The starting design is a 68-residue helical minibinder that lays its third helix across the strands and neighbouring loops of its target, a TfoX N-terminal domain-containing protein from Rhodobacterales.

Target sequence: MAYDDGMAAQLRDDLGDLEGLREVKMFGGLCFMWRGNMLCGAHGQNGGGGLMRVGKDWHARALSLPGVRPMAMTGRSMTGFVDLDETAMGDDTVRAAALAMAKEFVGALPAK

Starting binder: SLTMQEQGRLEHKKWVKKEGVPKDKADEILSGIDEHYKKNPELNKPSAAAFKRLLEFLYLGVILILSI

Here is the predicted structure of the unmutated complex.
Amino acid sequence: MAYDDGMAAQLRDDLGDLEGLREVKMFGGLCFMWRGNMLCGAHGQNGGGGLMRVGKDWHARALSLPGVRPMAMTGRSMTGFVDLDETAMGDDTVRAAALAMAKEFVGALPAK
Amino acid sequence: SLTMQEQGRLEHKKWVKKEGVPKDKADEILSGIDEHYKKNPELNKPSAAAFKRLLEFLYLGVILILSI
């Protein structure tokens, strides 16, 4: 399922001040790469959602936010990745908190 | 008609060529496709719904691989 254009527009607006941001479209989803590192994305899976790379230190705290859940694939845990459902993506407070965690983690990574 | 695994391998090849993905990452994605349908053979039957699920699977798998 293709990503929601509204979520993509919201993320572009949220991230408009970042230098070195690049968008990659893949398999119906959208991924934001910050200085060569995956930061976040938008997808159409299970009604759509926002994927955030918060890192292992923020993982548990991010999951405490309403509408935020683990991102898992084929039964494997993806520690450091969380998925914001439609409600969380529409909540400016929850979305901003998750993005702040992701920016802090990804911003500290070496540029690629 | 192609199985979902075969369709997945074709979509992967197209995307890798378009984006210029390094060989080690491309091979890892390919192995993930093959493992997915080995573990879930019932999902290999082609359909429009199955293709949509394949694309979602690829998105999440590539996100993981590109993050390491």

Binder Tyr59 lies against target Met26, Gly29 and His43, while binder Ile63 sits among target Met26, Cys31, Met38, Leu51 and Phe81. The binder's Trp15, Leu55, Leu58 and Val62 gather around Phe27 in a target loop. All structures and binding outcomes here come from computation, not measurement. Each variant is built on and compared with the best design so far, called the template.

## Tryptophan at 59

What does Y59W do in the third helix? It is predicted to strengthen binding and enters the template. Tyrosine's hydrogen bond to the backbone of target Leu30 is lost, but the larger ring reaches target Gly41, Ala42 and Leu51, which may explain the gain in this background.

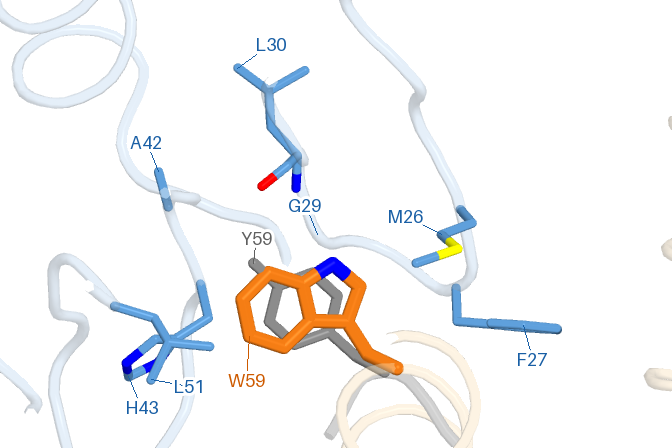
Y59W near target Met26, Leu30, His43 and Leu51, with the old side chain gray, the new one orange and target residues blue. The close-ups each come from a single predicted structure, whose polar contacts are dashed; the description keeps to bonds found in a majority of the models.

## Asparagine at 59

How does W59N fare? Predicted affinity falls. Asparagine hydrogen-bonds to the backbone of target Phe27 but leaves Gly29, His43 and Leu51, and the binder shifts. A small polar group probably cannot replace a ring on this surface.

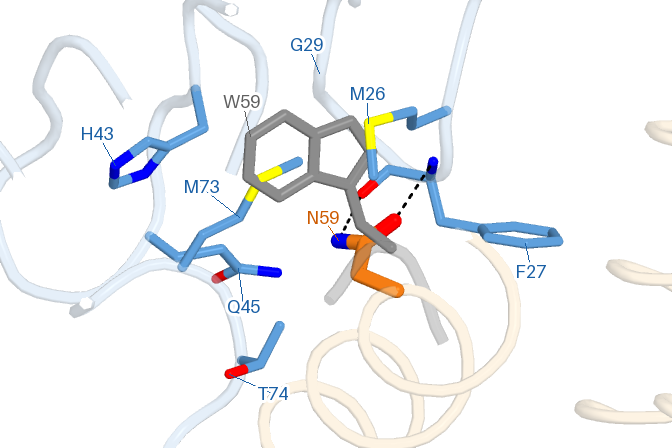
W59N beside target Met26, Phe27, His43 and Met73.

## Positions 58 and 68

What comes of L58M/I68Q? The pair is expected to enhance affinity, and both mutations are kept. Met58 meets target Phe27 as leucine does, while the binder's last residue gives up a backbone hydrogen bond to target Lys112. Elsewhere, binder Glu19 gains a salt bridge with target Arg22. Neither mutation can take the credit alone.

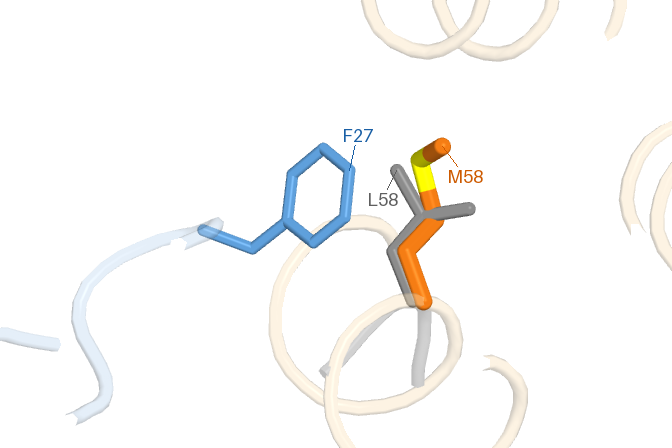
L58M beside target Phe27.

## Positions 11 and 67

What happens with E11L/S67E? It is predicted to weaken binding greatly. Either residue at 11 only grazes target Phe27. Glu67 forms a salt bridge with target Arg53 in place of a backbone hydrogen bond, and also bonds to the backbone of target Met38. However, binder Glu19, Trp59 and Ile63 lose target Arg22, Gly41 and Leu51, respectively. Those losses may outweigh the gains, though the blame cannot be divided between the mutations.

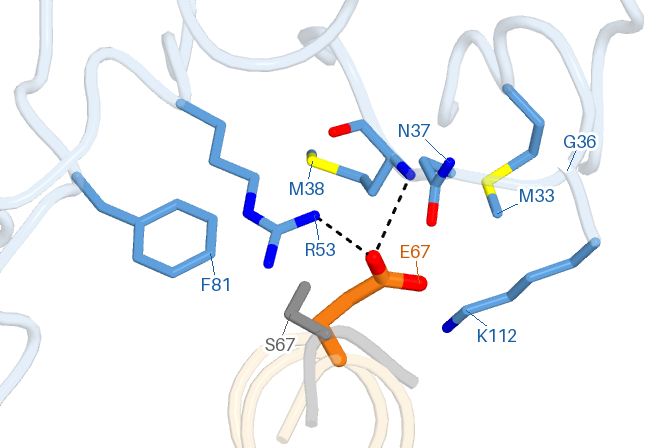
S67E with target Met38, Arg53 and Phe81.

## Phenylalanine at 59

Does W59F make a difference? Predicted affinity holds about level, and the template keeps tryptophan. Phenylalanine covers less ground but retains target Met26, Gly29, His43 and Leu51, suggesting that a smaller aromatic ring suffices.

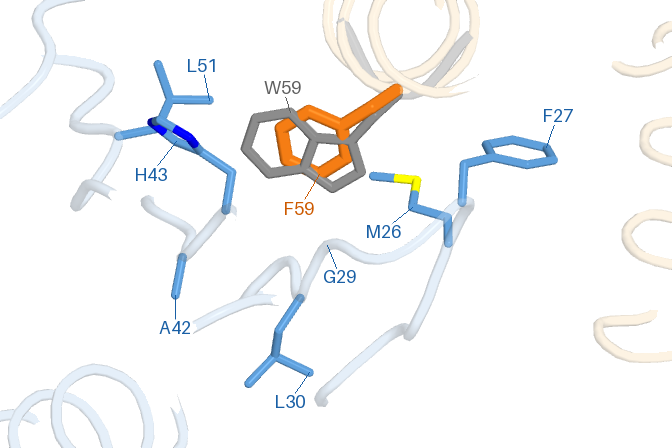
W59F among target Met26, Gly29, His43 and Leu51.

## Positions 55 and 63

How does L55H/I63V compare? It is predicted to diminish binding. His55 scarcely reaches target Phe27, and the shorter Val63 lets go of target Met26 and Cys31. Either loss of nonpolar contact could be responsible.

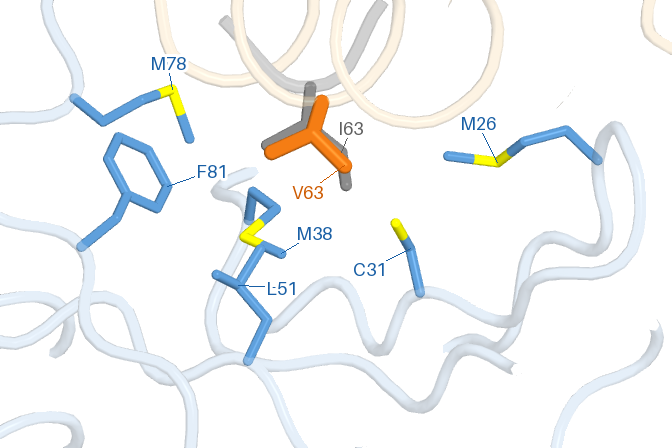
I63V among target Met26, Cys31, Met38, Leu51 and Phe81.

## Isoleucine at 55

What about L55I? This mutation is expected to reduce affinity. Isoleucine still touches target Phe27, but the binder loses its salt bridge to target Arg22, and its Trp59 loses target Cys31. Branching nearer the backbone may alter how the helix sits, although other contacts appear too.

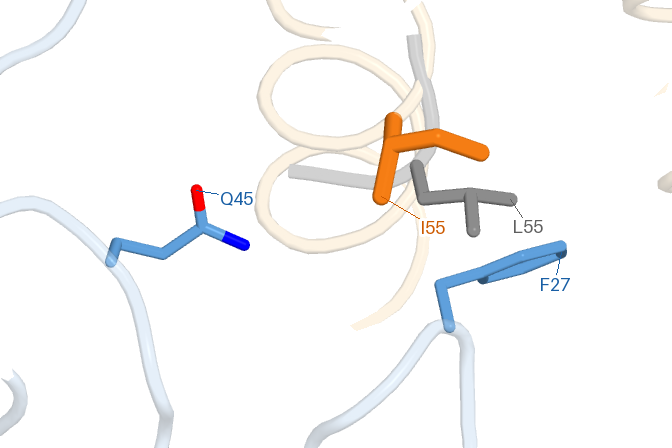
L55I near target Phe27 and Gln45.

## Phenylalanine at 63

What follows from I63F? Predicted affinity falls sharply. The ring reaches target Cys40 and Met71 but leaves Met26, while binder Trp59 and Leu60 lose target Ala42 and Met78, respectively. The extra bulk seems to unsettle its neighbours.

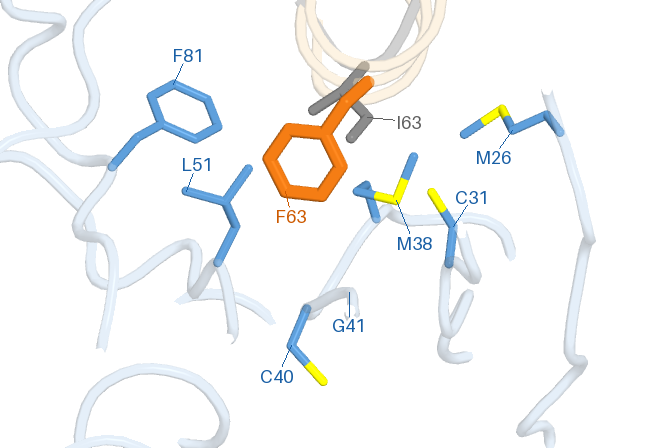
I63F among target Met26, Cys31, Cys40 and Phe81.

## Isoleucine at 58

Does M58I matter? It is predicted to be harmful. Both side chains contact target Phe27, but binder Trp59 loses target Cys31 and Gly41, and the salt bridge to target Arg22 disappears. As at 55, a beta-branched residue may suit the helix poorly.

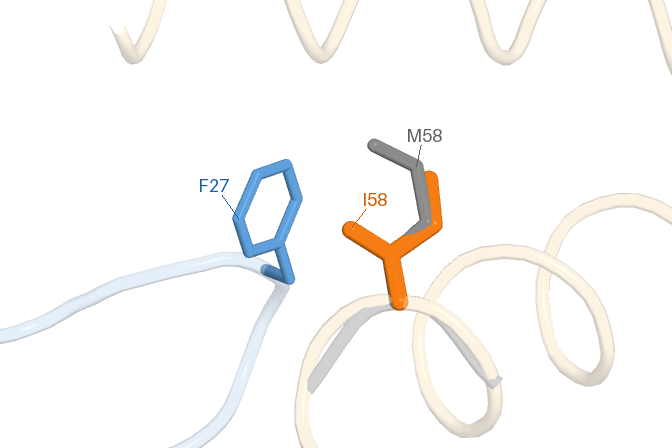
M58I next to target Phe27.

## Methionine at 63

Where does I63M lead? It is predicted to diminish binding severely. Methionine keeps most of isoleucine's partners but misses target Phe81, and binder Leu60 again loses target Met78. This pocket apparently selects for shape as well as hydrophobicity.

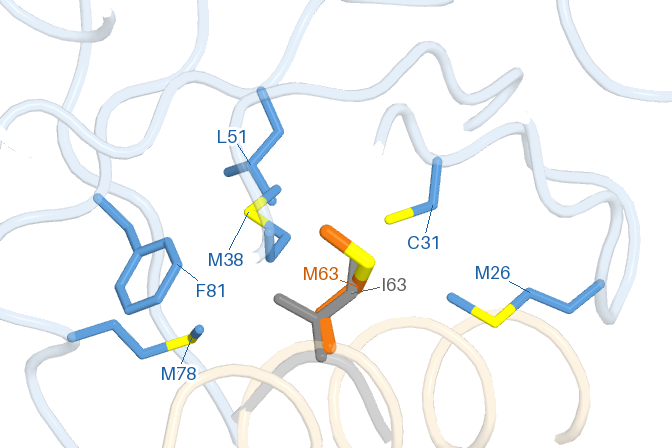
I63M with target Met38, Leu51, Met78 and Phe81.

## Phenylalanine at 15

What does W15F do in the first helix? It is predicted to boost binding and joins the template. The smaller ring keeps target Met26 and Phe27, binder Lys18 gains a hydrogen bond to the backbone of target Lys25, and binder Val62 meets target Phe27. Phenylalanine may let the surrounding residues settle closer.

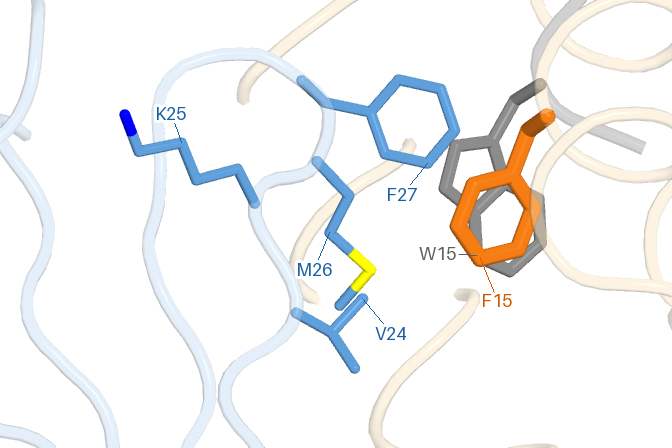
W15F beside target Val24, Lys25, Met26 and Phe27.

## Alanine at 56

What is the effect of E56A? It is predicted to be harmless, with no real gain, so Glu56 stays. Alanine also touches target Gln45, which suggests that the charge contributes little.

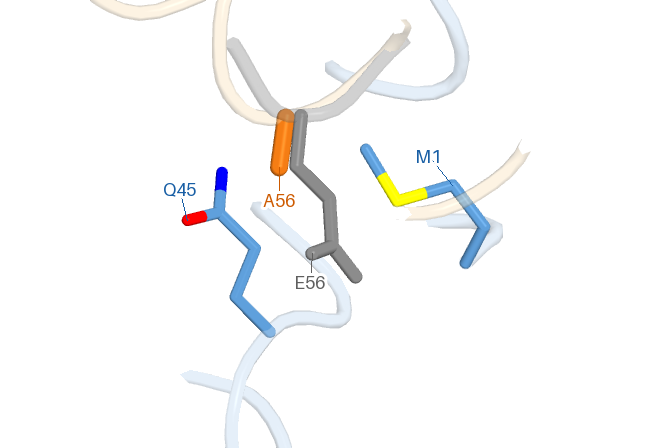
E56A near target Met1 and Gln45.

## Leucine at 61

How does G61L turn out? Predicted affinity rises, and this variant becomes the template. Glycine hardly reaches target Met73, whereas leucine rests against it, and binder His36 and Leu64 pick up Thr74 and Arg76 in the same target loop. Added nonpolar contact and a steadier helix could both contribute.

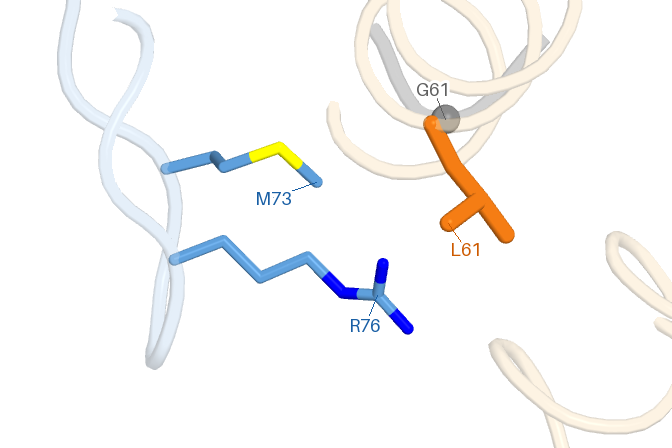
G61L beside target Met73 and Arg76.

## Tyrosine at 59

What if W59Y restores the starting residue? Predicted binding is essentially unchanged, and Trp59 remains. Tyrosine covers less of the target but regains the hydrogen bond to its Leu30 backbone. Tryptophan's earlier advantage may depend on the rest of the binder, though the contacts do not show why.

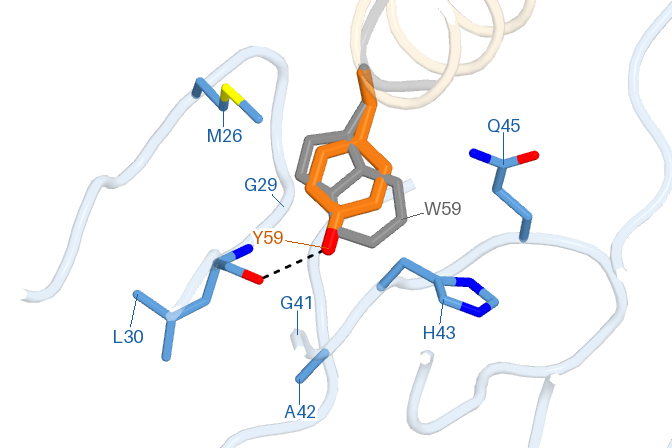
W59Y with target Met26, Gly29, Leu30 and His43.

## Glutamine at 15

How does the design respond to F15Q? The mutation is predicted to weaken binding. Glutamine hydrogen-bonds to the backbone of target Phe27, but binder positions 15, 59 and 63 all lose target Met26, and the bond to target Lys25 goes. An aromatic ring probably helps hold this cluster together.

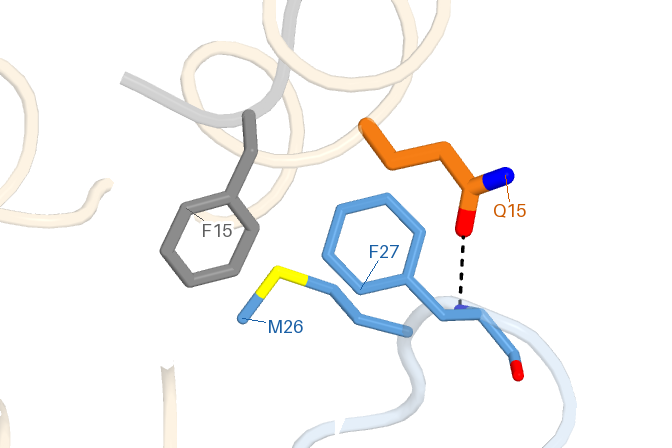
F15Q beside target Met26 and Phe27.

## Positions 55 and 64

What does L55H/L64W bring? Expected affinity stays about the same, and neither mutation is kept. His55 maintains contact with target Phe27 here, while Trp64 keeps target Met78 and trades Arg76 for Met73 and Phe81. The mutations may each be neutral or may offset one another.

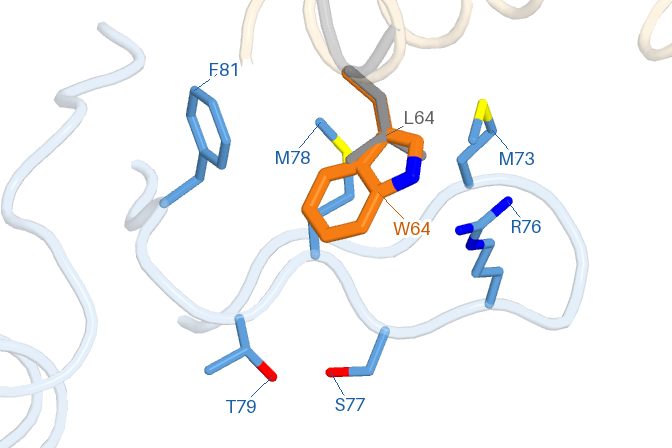
L64W among target Met73, Arg76, Met78 and Phe81.

## Threonine at 40

Does N40T, in a binder loop, change anything? It is predicted to be roughly neutral, so the template stands. Asparagine only brushes target Thr74 and threonine makes no lasting contact, so little seems to be at stake.

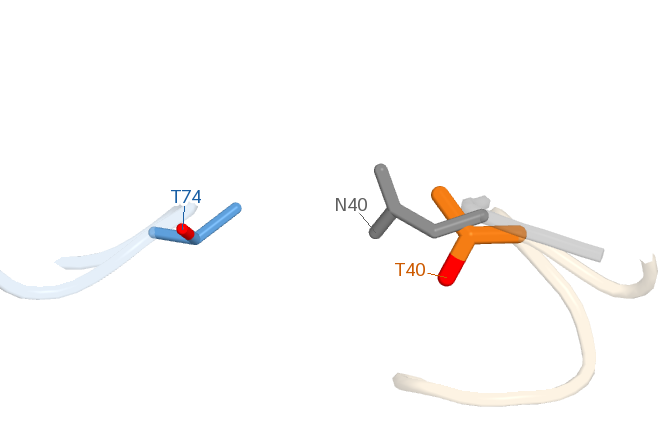
N40T near target Thr74.

## Tyrosine at 61

How does L61Y perform? Predicted affinity hardly moves, and Leu61 is retained. Tyrosine lies against target Met73 as leucine does, suggesting that either can cover this spot.

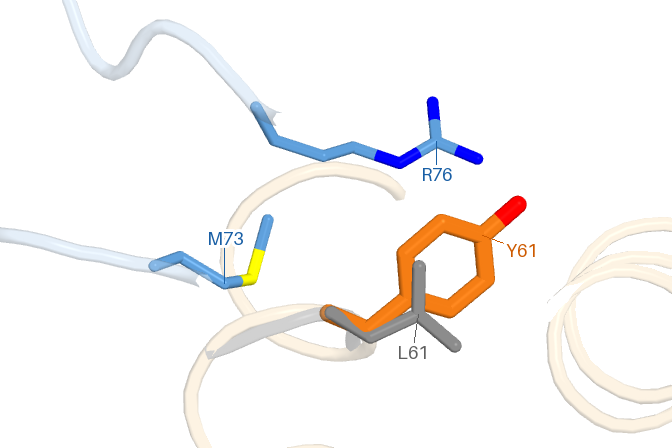
L61Y beside target Met73 and Arg76.

## The resulting design

The best design overall carries W15F/L58M/Y59W/G61L/I68Q and is predicted to bind far more strongly than the start.

Its sequence: SLTMQEQGRLEHKKFVKKEGVPKDKADEILSGIDEHYKKNPELNKPSAAAFKRLLEFMWLLVILILSQ

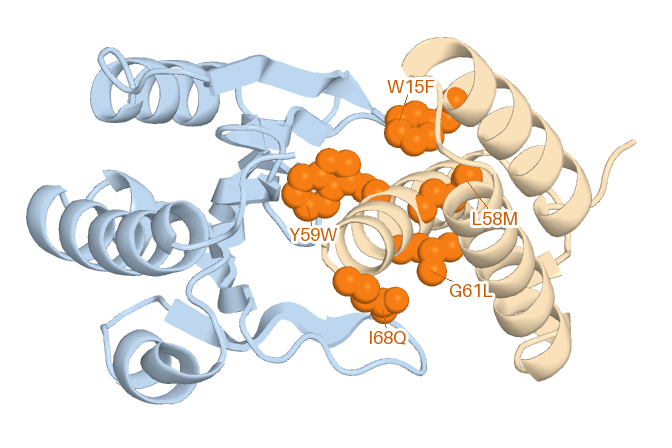
The whole final complex, with the target pale blue, the binder pale orange and the side chains that differ from the start as orange spheres.

## What the target wants

The predictions favor a largely hydrophobic helix face centred on binder positions 59 and 63. Position 59 needs an aromatic ring against target Met26, Gly29 and His43, with tryptophan, phenylalanine and tyrosine all serviceable. Position 63 is more selective, preferring isoleucine among target Cys31, Met38, Leu51 and Phe81.

Around target Met26 and Phe27, the favored combination is the binder's Phe15, Leu55 and Met58. Leucine or tyrosine at binder position 61 covers target Met73. Polar links to target Arg22, Lys25 and Arg53 accompany this core, while binder positions 40 and 56 tolerate the mutations tried.

The predictions argue against asparagine at 59, glutamine at 15, isoleucine at 55 or 58, and the L55H/I63V pair. They weigh most heavily against phenylalanine or methionine at 63 and the E11L/S67E pair. Overall, they favor preserving the nonpolar fit over trading it for a new hydrogen bond or salt bridge.